The surface that this nanobody covered lay on a group II intron maturase-specific domain-containing protein from Actinomycetes. It combined a hydrophobic patch on the target's helices, bordered by charged side chains, with a neighboring stretch near the C-terminus. Nothing was measured: the structures were computed, and every binding outcome was inferred from them.

Target sequence: MFSAFLPAMGADALKAKSAEVKGWRIHLRTTMDLAELAGWMNPIIRGWMTYYGKFYRSEIYVLRRRINTYLVRWARRKFKRLRSFKRAERWWKGMLRRQPRLFAHWDWMADFLWIR

Starting nanobody: EVQLVESGGRLVRTGGSLRLSCAASGFTDYNYVLGWFRQAPGKEREVVAAILWYSGLTWHADFVKGRFTISRDNAKNTVYLQMNSLKPEDTAVYYCAAREISDYPGSERDKDYWGQGTQVTVSS

Folding the sequences together gives this model.
Amino acid sequence: MFSAFLPAMGADALKAKSAEVKGWRIHLRTTMDLAELAGWMNPIIRGWMTYYGKFYRSEIYVLRRRINTYLVRWARRKFKRLRSFKRAERWWKGMLRRQPRLFAHWDWMADFLWIR
Amino acid sequence: EVQLVESGGRLVRTGGSLRLSCAASGFTDYNYVLGWFRQAPGKEREVVAAILWYSGLTWHADFVKGRFTISRDNAKNTVYLQMNSLKPEDTAVYYCAAREISDYPGSERDKDYWGQGTQVTVSS
């Protein structure tokens, strides 16, 4: 019997995927460039968006932000000029503008948090 | 500061077509979701369509699918809503809206901006 209230299932799914993202150790992969990171991450992210996107929309949005946290840490670790918060933020925004589809999760937003 | 100015609302007959425009200015380095909302008298405001500014990914509400199409012209900083097969139920004030998207950890905040609205009236 399904409960009418399912926060434990949403939290459990998010917790599991957050642990998986943590295990990727993105921030330590500084010998890879951004395109290489996207190449191995995107198939996994697309699978998650397909499987979870209909039922765990807010959890996927939170997961999107968590992946982005690791990508920013990676950039700030890889490039000395990006150690500054201001420079890293400008670089990040520039990447989203110039290559908005580089990572699969960068496109997944329009349906859920704003539209409610 | 982001400013949104709608235009193109007018009276049209049932079955007719109309294109709304939303001129945007003041965008910062953030990404944006832009969209169209509508509000009929005595009803709650509802989302009609949305577009991610830089990627061009679109979304349309089920009640307008096949009839309305959102699009953008990045060179003109303008978002459009093409409205076809109009029905009296589409009569409403249509609002252009934008949500600023940070995605940078530690600086995330949601900022919403609204236009003043443009009236669309669909007659029998």

Numbering is sequential along each chain, not an antibody scheme, and substitutions always refer to the binder. At the start, CDR1 met target Glu89, Lys93 and Arg97, CDR2 gathered around target Arg101 and Asp107, and CDR3 covered the patch around target Val72 and Trp92. Each variant was made from, and compared with, the best design so far, called the reference.

Tyr104→Phe, in CDR3, came out ahead in the prediction and became the reference. Both rings rested against target Val72, Phe85, Ala88, Glu89 and Trp92. This largely nonpolar patch probably offered the tyrosine hydroxyl little in return for shedding water. Elsewhere, binder Asp29 lost its salt bridge to target Arg97.

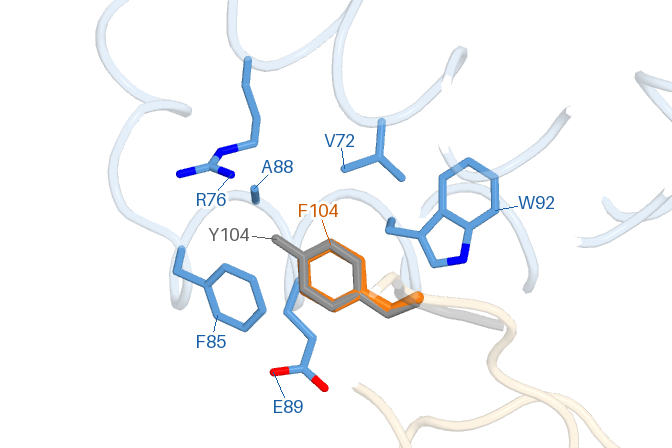
Tyr104→Phe, with the old side chain gray, the new one orange, and target residues including Val72, Phe85 and Trp92 blue. In every panel, a dashed line is a polar contact in that particular model; the discussion ignores those that don't recur across predictions.

With Tyr54→His, Ser55→Thr and Leu57→Arg in CDR2, the nanobody was predicted to bind worse. His54 still touched target Arg97 but no longer Pro100. Thr55 hydrogen-bonded to target Arg101 and Asp107, and Arg57 formed a salt bridge with that aspartate. Attractive as these contacts looked, the larger side chains may have fitted less comfortably.

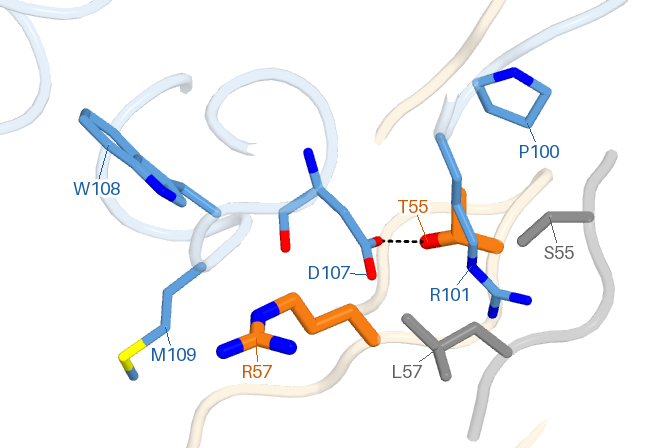
Ser55→Thr and Leu57→Arg beside target Pro100, Arg101, Asp107 and Trp108.

Gly35→Leu with Arg99→Ser was computed to be strongly unfavorable. Binder Arg99 had hydrogen-bonded to the backbone of target Asp111 and lain against Phe112 and Ile115, whereas Gly35 of the binder had no consistent contact. No reliable binding arrangement emerged, so lost reach at 99 and crowding at 35 both remained possible causes.

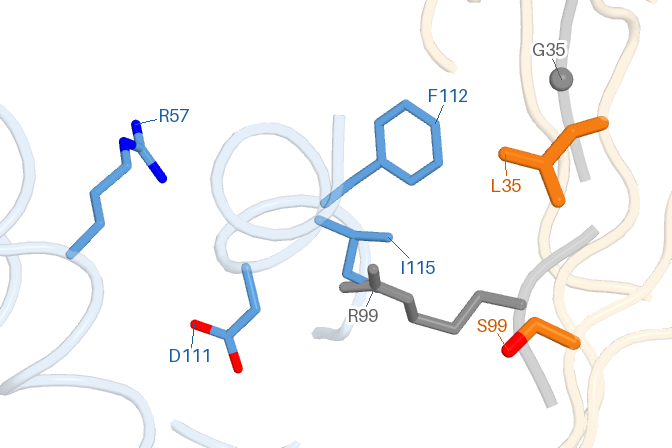
Arg99→Ser and Gly35→Leu with target Asp111, Phe112 and Ile115.

For Ser102→Tyr and Arg109→Asn, the predicted effect was negative. The serine had only grazed target Trp92 and Leu96, while the tyrosine reached target Lys93 and hydrogen-bonded to Glu89. Binder position 109 had no lasting contact before or after. The contacts did not explain the decline.

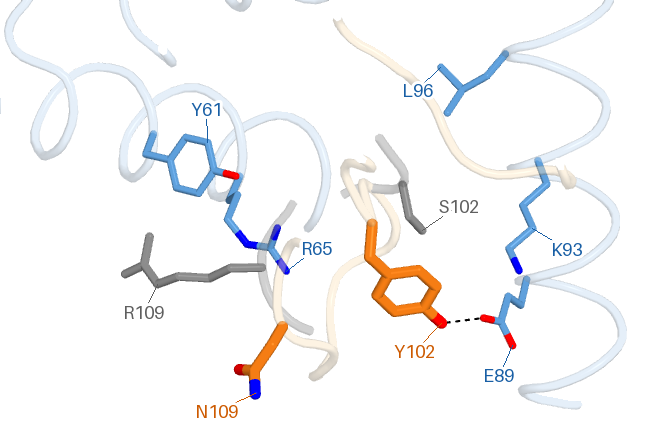
Ser102→Tyr and Arg109→Asn with target Arg65, Glu89 and Lys93.

Ile101→Val together with Phe104→Val fell far behind in the prediction, and the binder could not be placed with confidence. In the reference, the isoleucine had no stable contact, while the phenylalanine covered the hydrophobic patch. A short, branched valine probably could not replace that ring, although the substitutions were not tested separately.

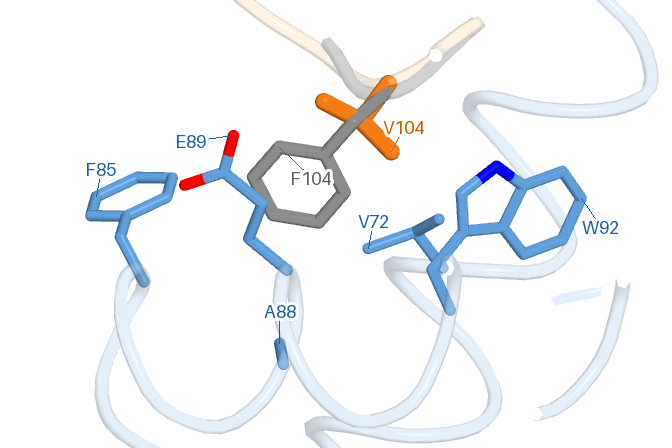
Phe104→Val with target Val72, Phe85 and Trp92.

A variant carrying Asp29→Pro, Thr58→Met and Glu108→Asp was predicted to bind worse. The original residues had touched target Lys93 and, faintly, Met109 and Arg65, respectively; none of the replacements held a contact. The binder shifted, its Tyr30 moving from target Lys93 to Arg97. Proline may have reshaped CDR1, but its share was unclear.

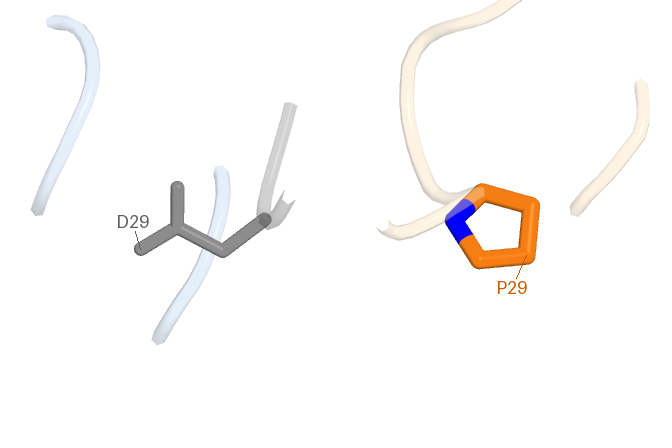
Asp29→Pro, with the old binder laid onto the new pose and no target residue near enough to draw.

Thr58→Glu alone was computed to be unfavorable. It removed only a glancing contact with target Met109, which hardly accounted for the result. Threonine favors β-strands, so it may have supported the binder's local structure better than glutamate or the earlier methionine.

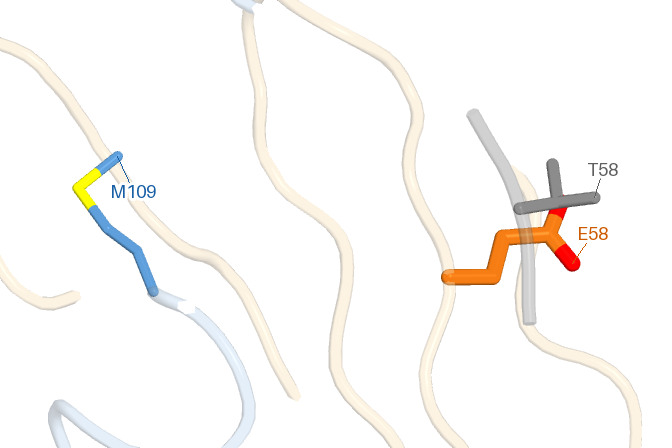
Thr58→Glu near target Met109.

Arg99→Leu had a negative predicted effect. Leucine kept contact with target Phe112 and reached Leu113 and Arg116, while binder Val33 and Phe37 also met target Leu113. However, the contact with target Ile115 and the hydrogen bond to the Asp111 backbone disappeared. The added nonpolar packing apparently did not compensate.

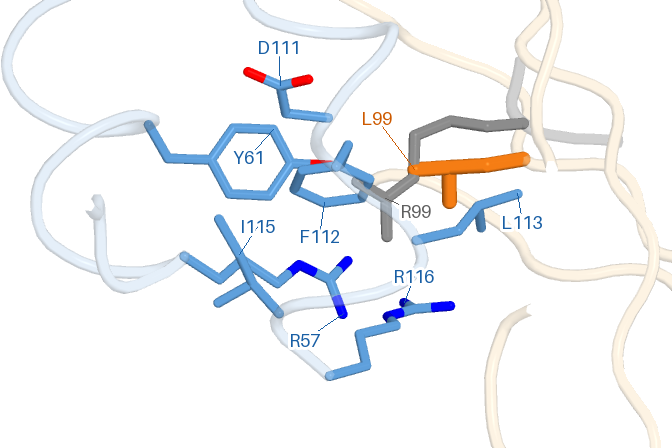
Arg99→Leu among target Asp111, Phe112, Leu113, Ile115 and Arg116.

Combining Arg99→Glu with Arg109→Ser gave a variant predicted to bind far worse, with no dependable model of the complex. Of these binder arginines, only Arg99 had steadily engaged the target. Reversing its charge near target Asp111 was therefore the likelier cause, though an unproven one.

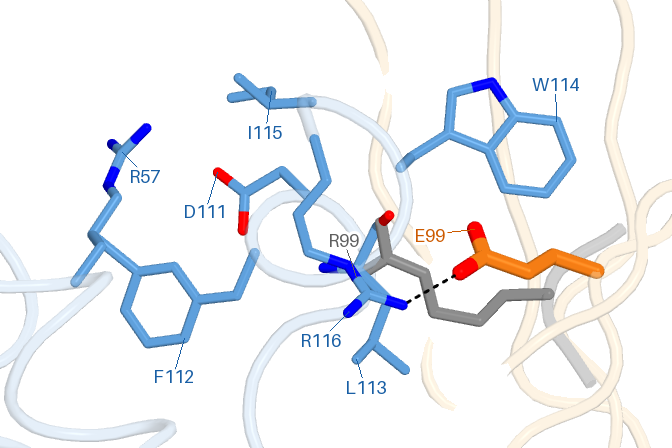
Arg99→Glu with target Asp111, Phe112 and Ile115.

Phe104→Met came out behind in the prediction. Methionine touched the same target residues as phenylalanine, so the contacts alone gave no explanation. In this setting, a rigid ring may have matched target Phe85 and Trp92 better than a flexible chain.

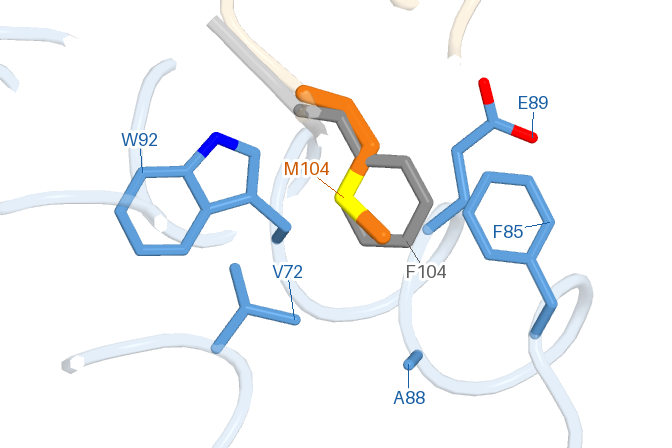
Phe104→Met against target Val72, Phe85, Ala88, Glu89 and Trp92.

Arg99→Val was computed to be unfavorable. Valine leaned on target Trp114 in place of the arginine's contacts with Asp111, Phe112 and Ile115, and binder Asp112 gained a salt bridge to target Arg116. Like leucine, it seemed a poor substitute for a long side chain with a polar tip.

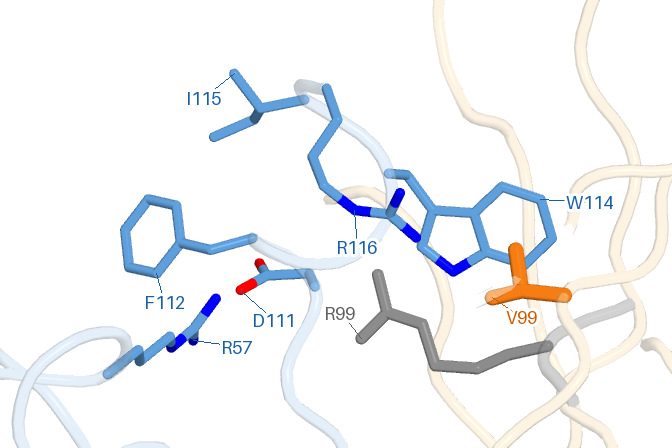
Arg99→Val with target Asp111, Phe112, Trp114 and Ile115.

With Leu52→Asn, Leu57→Ser and Ser102→Gly, the nanobody was predicted to bind better, and all three entered the reference. Asn52 kept the leucine's contact with target Met109 and added a hydrogen bond to Asp107. Binder Leu57 had merely rested on that aspartate, whereas serine hydrogen-bonded to both it and target Arg101. Small polar groups plausibly suited this charged edge. In CDR3, the backbones of Gly102 and Arg109 hydrogen-bonded to target Arg65, and binder Asp103 and Glu108 settled against it. Either loop could have supplied the gain.

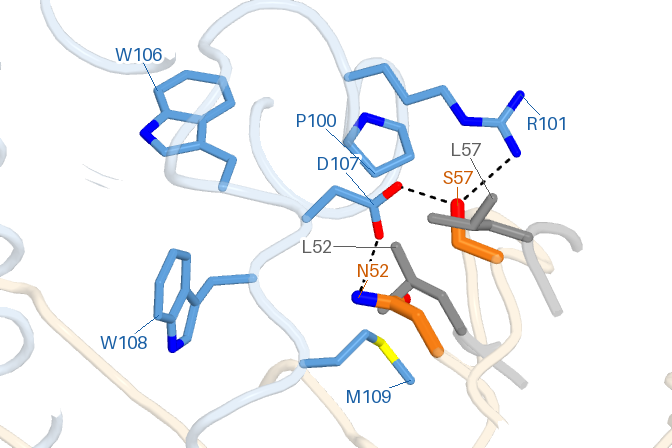
Leu52→Asn and Leu57→Ser beside target Arg101, Asp107 and Met109.

Gly102→Asp left the prediction essentially unchanged, and the reference kept glycine. The aspartate sat near the like-charged target Glu89. The backbone hydrogen bonds to target Arg65 were lost, as was the bond from binder Ser107 to target Glu89. The contacts did not explain this tolerance, which suggested that those bonds were dispensable.

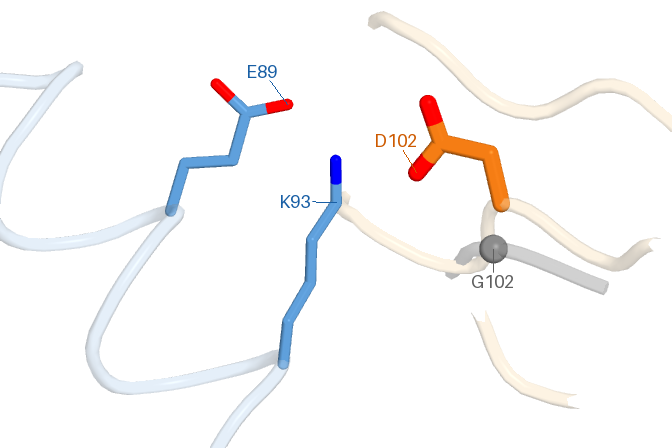
Gly102→Asp near target Glu89 and Lys93.

The predicted effect of Asn31→Ser, Ala98→Val and Ser107→Ala together was negative. Ser31 made fuller contact with target Leu96, but Val98 lost the alanine's light touch on target Phe112 and Ile115. Lacking a hydroxyl, Ala107 gave up the hydrogen bond to target Glu89. The salt bridge from binder Asp29 to target Lys93 also vanished, leaving several possible causes.

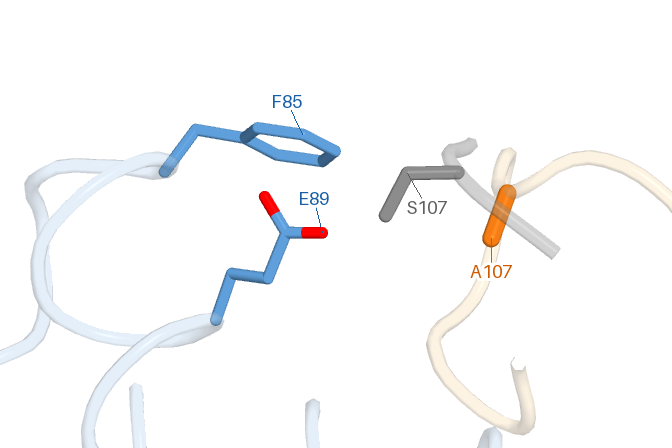
Ser107→Ala with target Phe85 and Glu89.

Val33→Tyr, Gly35→Leu and Gly106→Ile put the next variant far behind in the prediction. Tyr33 left target Phe112 and hydrogen-bonded to the Trp108 backbone, binder Leu35 pressed against target Phe112 and Ile115, and binder Ile106 found no regular partner. Binder Phe37 and Ala97 lost contact with target Phe112, suggesting that the added bulk displaced existing packing.

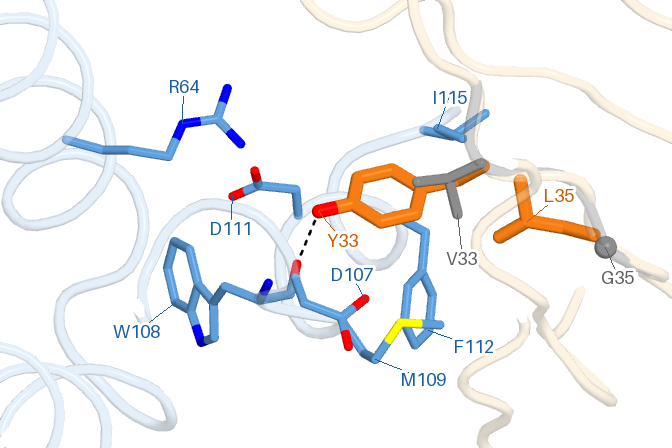
Val33→Tyr and Gly35→Leu with target Trp108, Met109, Phe112 and Ile115.

Asn52→Leu, Tyr54→Glu and Arg99→Glu were jointly computed to be highly unfavorable. Glu54 and Glu99 formed salt bridges with target Arg97 and Arg116, respectively. However, binder positions 52 and 99 lost their hydrogen bonds to target Asp107 and Asp111, and the nanobody shifted, shedding CDR3 contacts with target Arg65. New charge pairs were apparently not enough to offset the disruption.

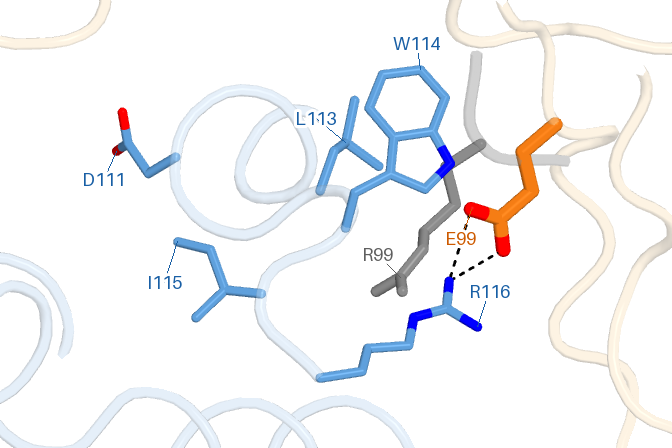
Arg99→Glu with target Asp111, Trp114 and Arg116.

Trp59→Val paired with Phe104→Met came out ahead in the prediction, and both were carried forward. Each kept its predecessor's partners: target Met109 and Leu113 for the valine, the hydrophobic patch for the methionine. The binder repositioned, however. Its Asn31 hydrogen-bonded to the backbone of target Leu96 and touched Arg97, its Asp103 backbone bonded to target Trp92, and its Arg99 released target Asp111 and Ile115. Because methionine alone had been unfavorable in the earlier prediction, the gain probably depended on Val59 or on the intervening substitutions.

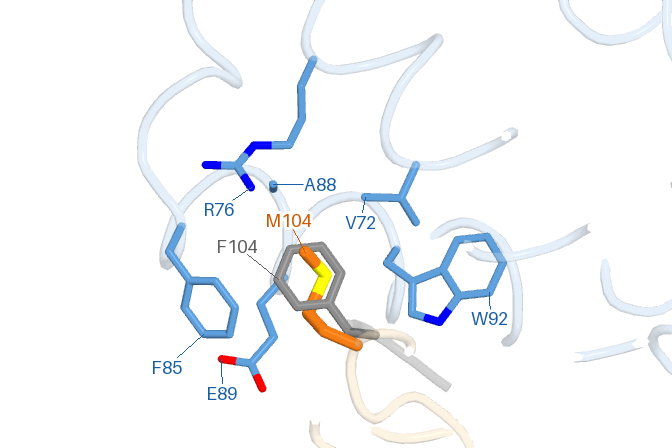
Phe104→Met with target Val72, Arg76, Phe85 and Trp92.

After Glu108→Tyr and Asp110→Ile, the nanobody was predicted to bind much worse. The acidic residues had formed salt bridges with target Arg65 and Arg116, respectively. Tyrosine still lay against Arg65 but offered no charge, and isoleucine made no sustained contact. The binder moved, separating its Asn31 from target Leu96 and Arg97. Lost charge pairing was a likely cause.

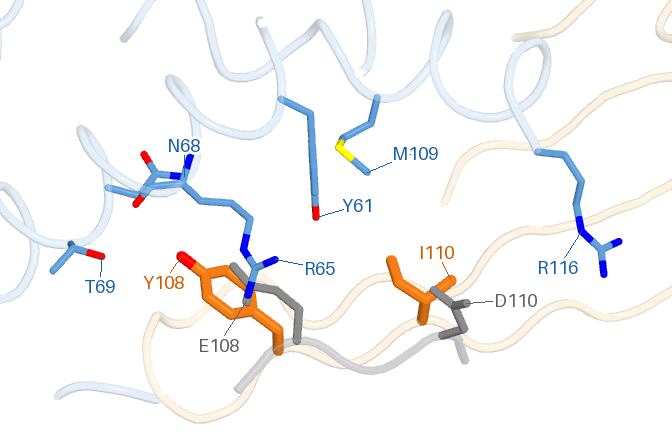
Glu108→Tyr and Asp110→Ile with target Arg65, Asn68 and Arg116.

Gly102→Pro had a strongly negative predicted effect. Glycine had only brushed target Trp92, Lys93 and Leu96, and proline held no contact. Farther away, binder Asn31 lost target Leu96 and Arg97, and binder Asp29 switched its salt bridge from target Lys93 to Arg97. Since aspartate had been tolerated here, proline's constrained backbone was a likelier problem than simply having a side chain.

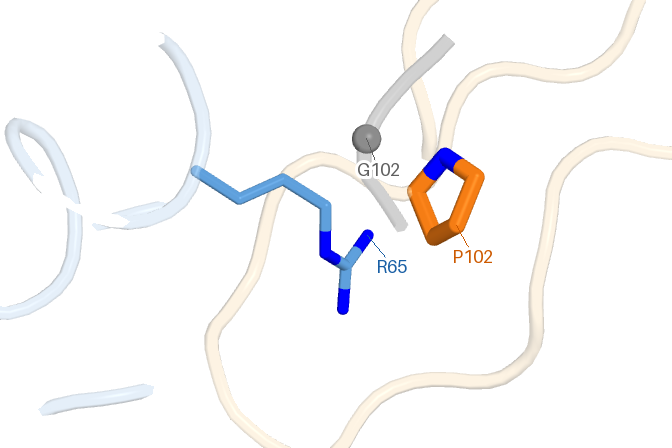
Gly102→Pro near target Arg65, with the old binder laid onto the new pose.

The best design overall carried Leu52→Asn, Leu57→Ser, Trp59→Val, Ser102→Gly and Tyr104→Met. It was predicted to bind far better than the start, and its interface was modelled with confidence.

Final nanobody: EVQLVESGGRLVRTGGSLRLSCAASGFTDYNYVLGWFRQAPGKEREVVAAINWYSGSTVHADFVKGRFTISRDNAKNTVYLQMNSLKPEDTAVYYCAAREIGDMPGSERDKDYWGQGTQVTVSS

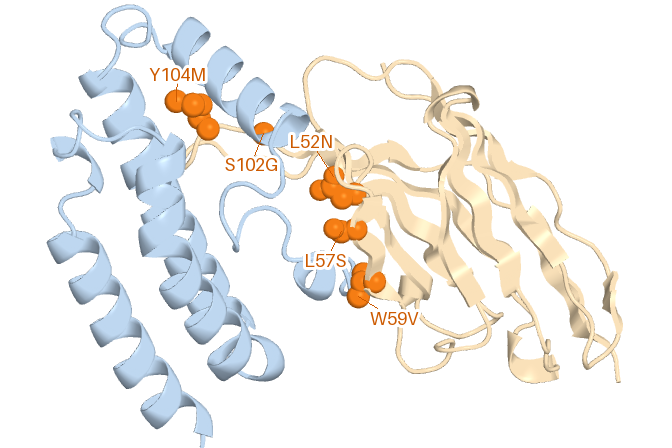
The final complex, with the target pale blue, the binder pale orange and the side chains that differ from the start as orange spheres.

Taken together, the predictions favored a sizeable nonpolar side chain at binder position 104, alongside Pro105, over the patch around target Val72, Phe85 and Trp92. Phenylalanine did best among the single substitutions, while methionine served in combination with binder Val59. In CDR2, they favored small hydrogen-bonding residues (Asn52, Ser55 and Ser57) facing the target's Arg101 and Asp107 edge, although these were only varied in groups. They also favored keeping binder Thr58, binder Arg99 against target Phe112, and acidic residues at binder 108 and 110 opposite target Arg65 and Arg116. CDR1 completed the interface along target Lys93, Leu96 and Arg97.

The predictions disfavored proline at binder position 102 and leucine or valine at 99. On the less direct evidence of combined substitutions, they also disfavored serine or glutamate at 99, valine at 104, and added bulk at 33, 35 and 106.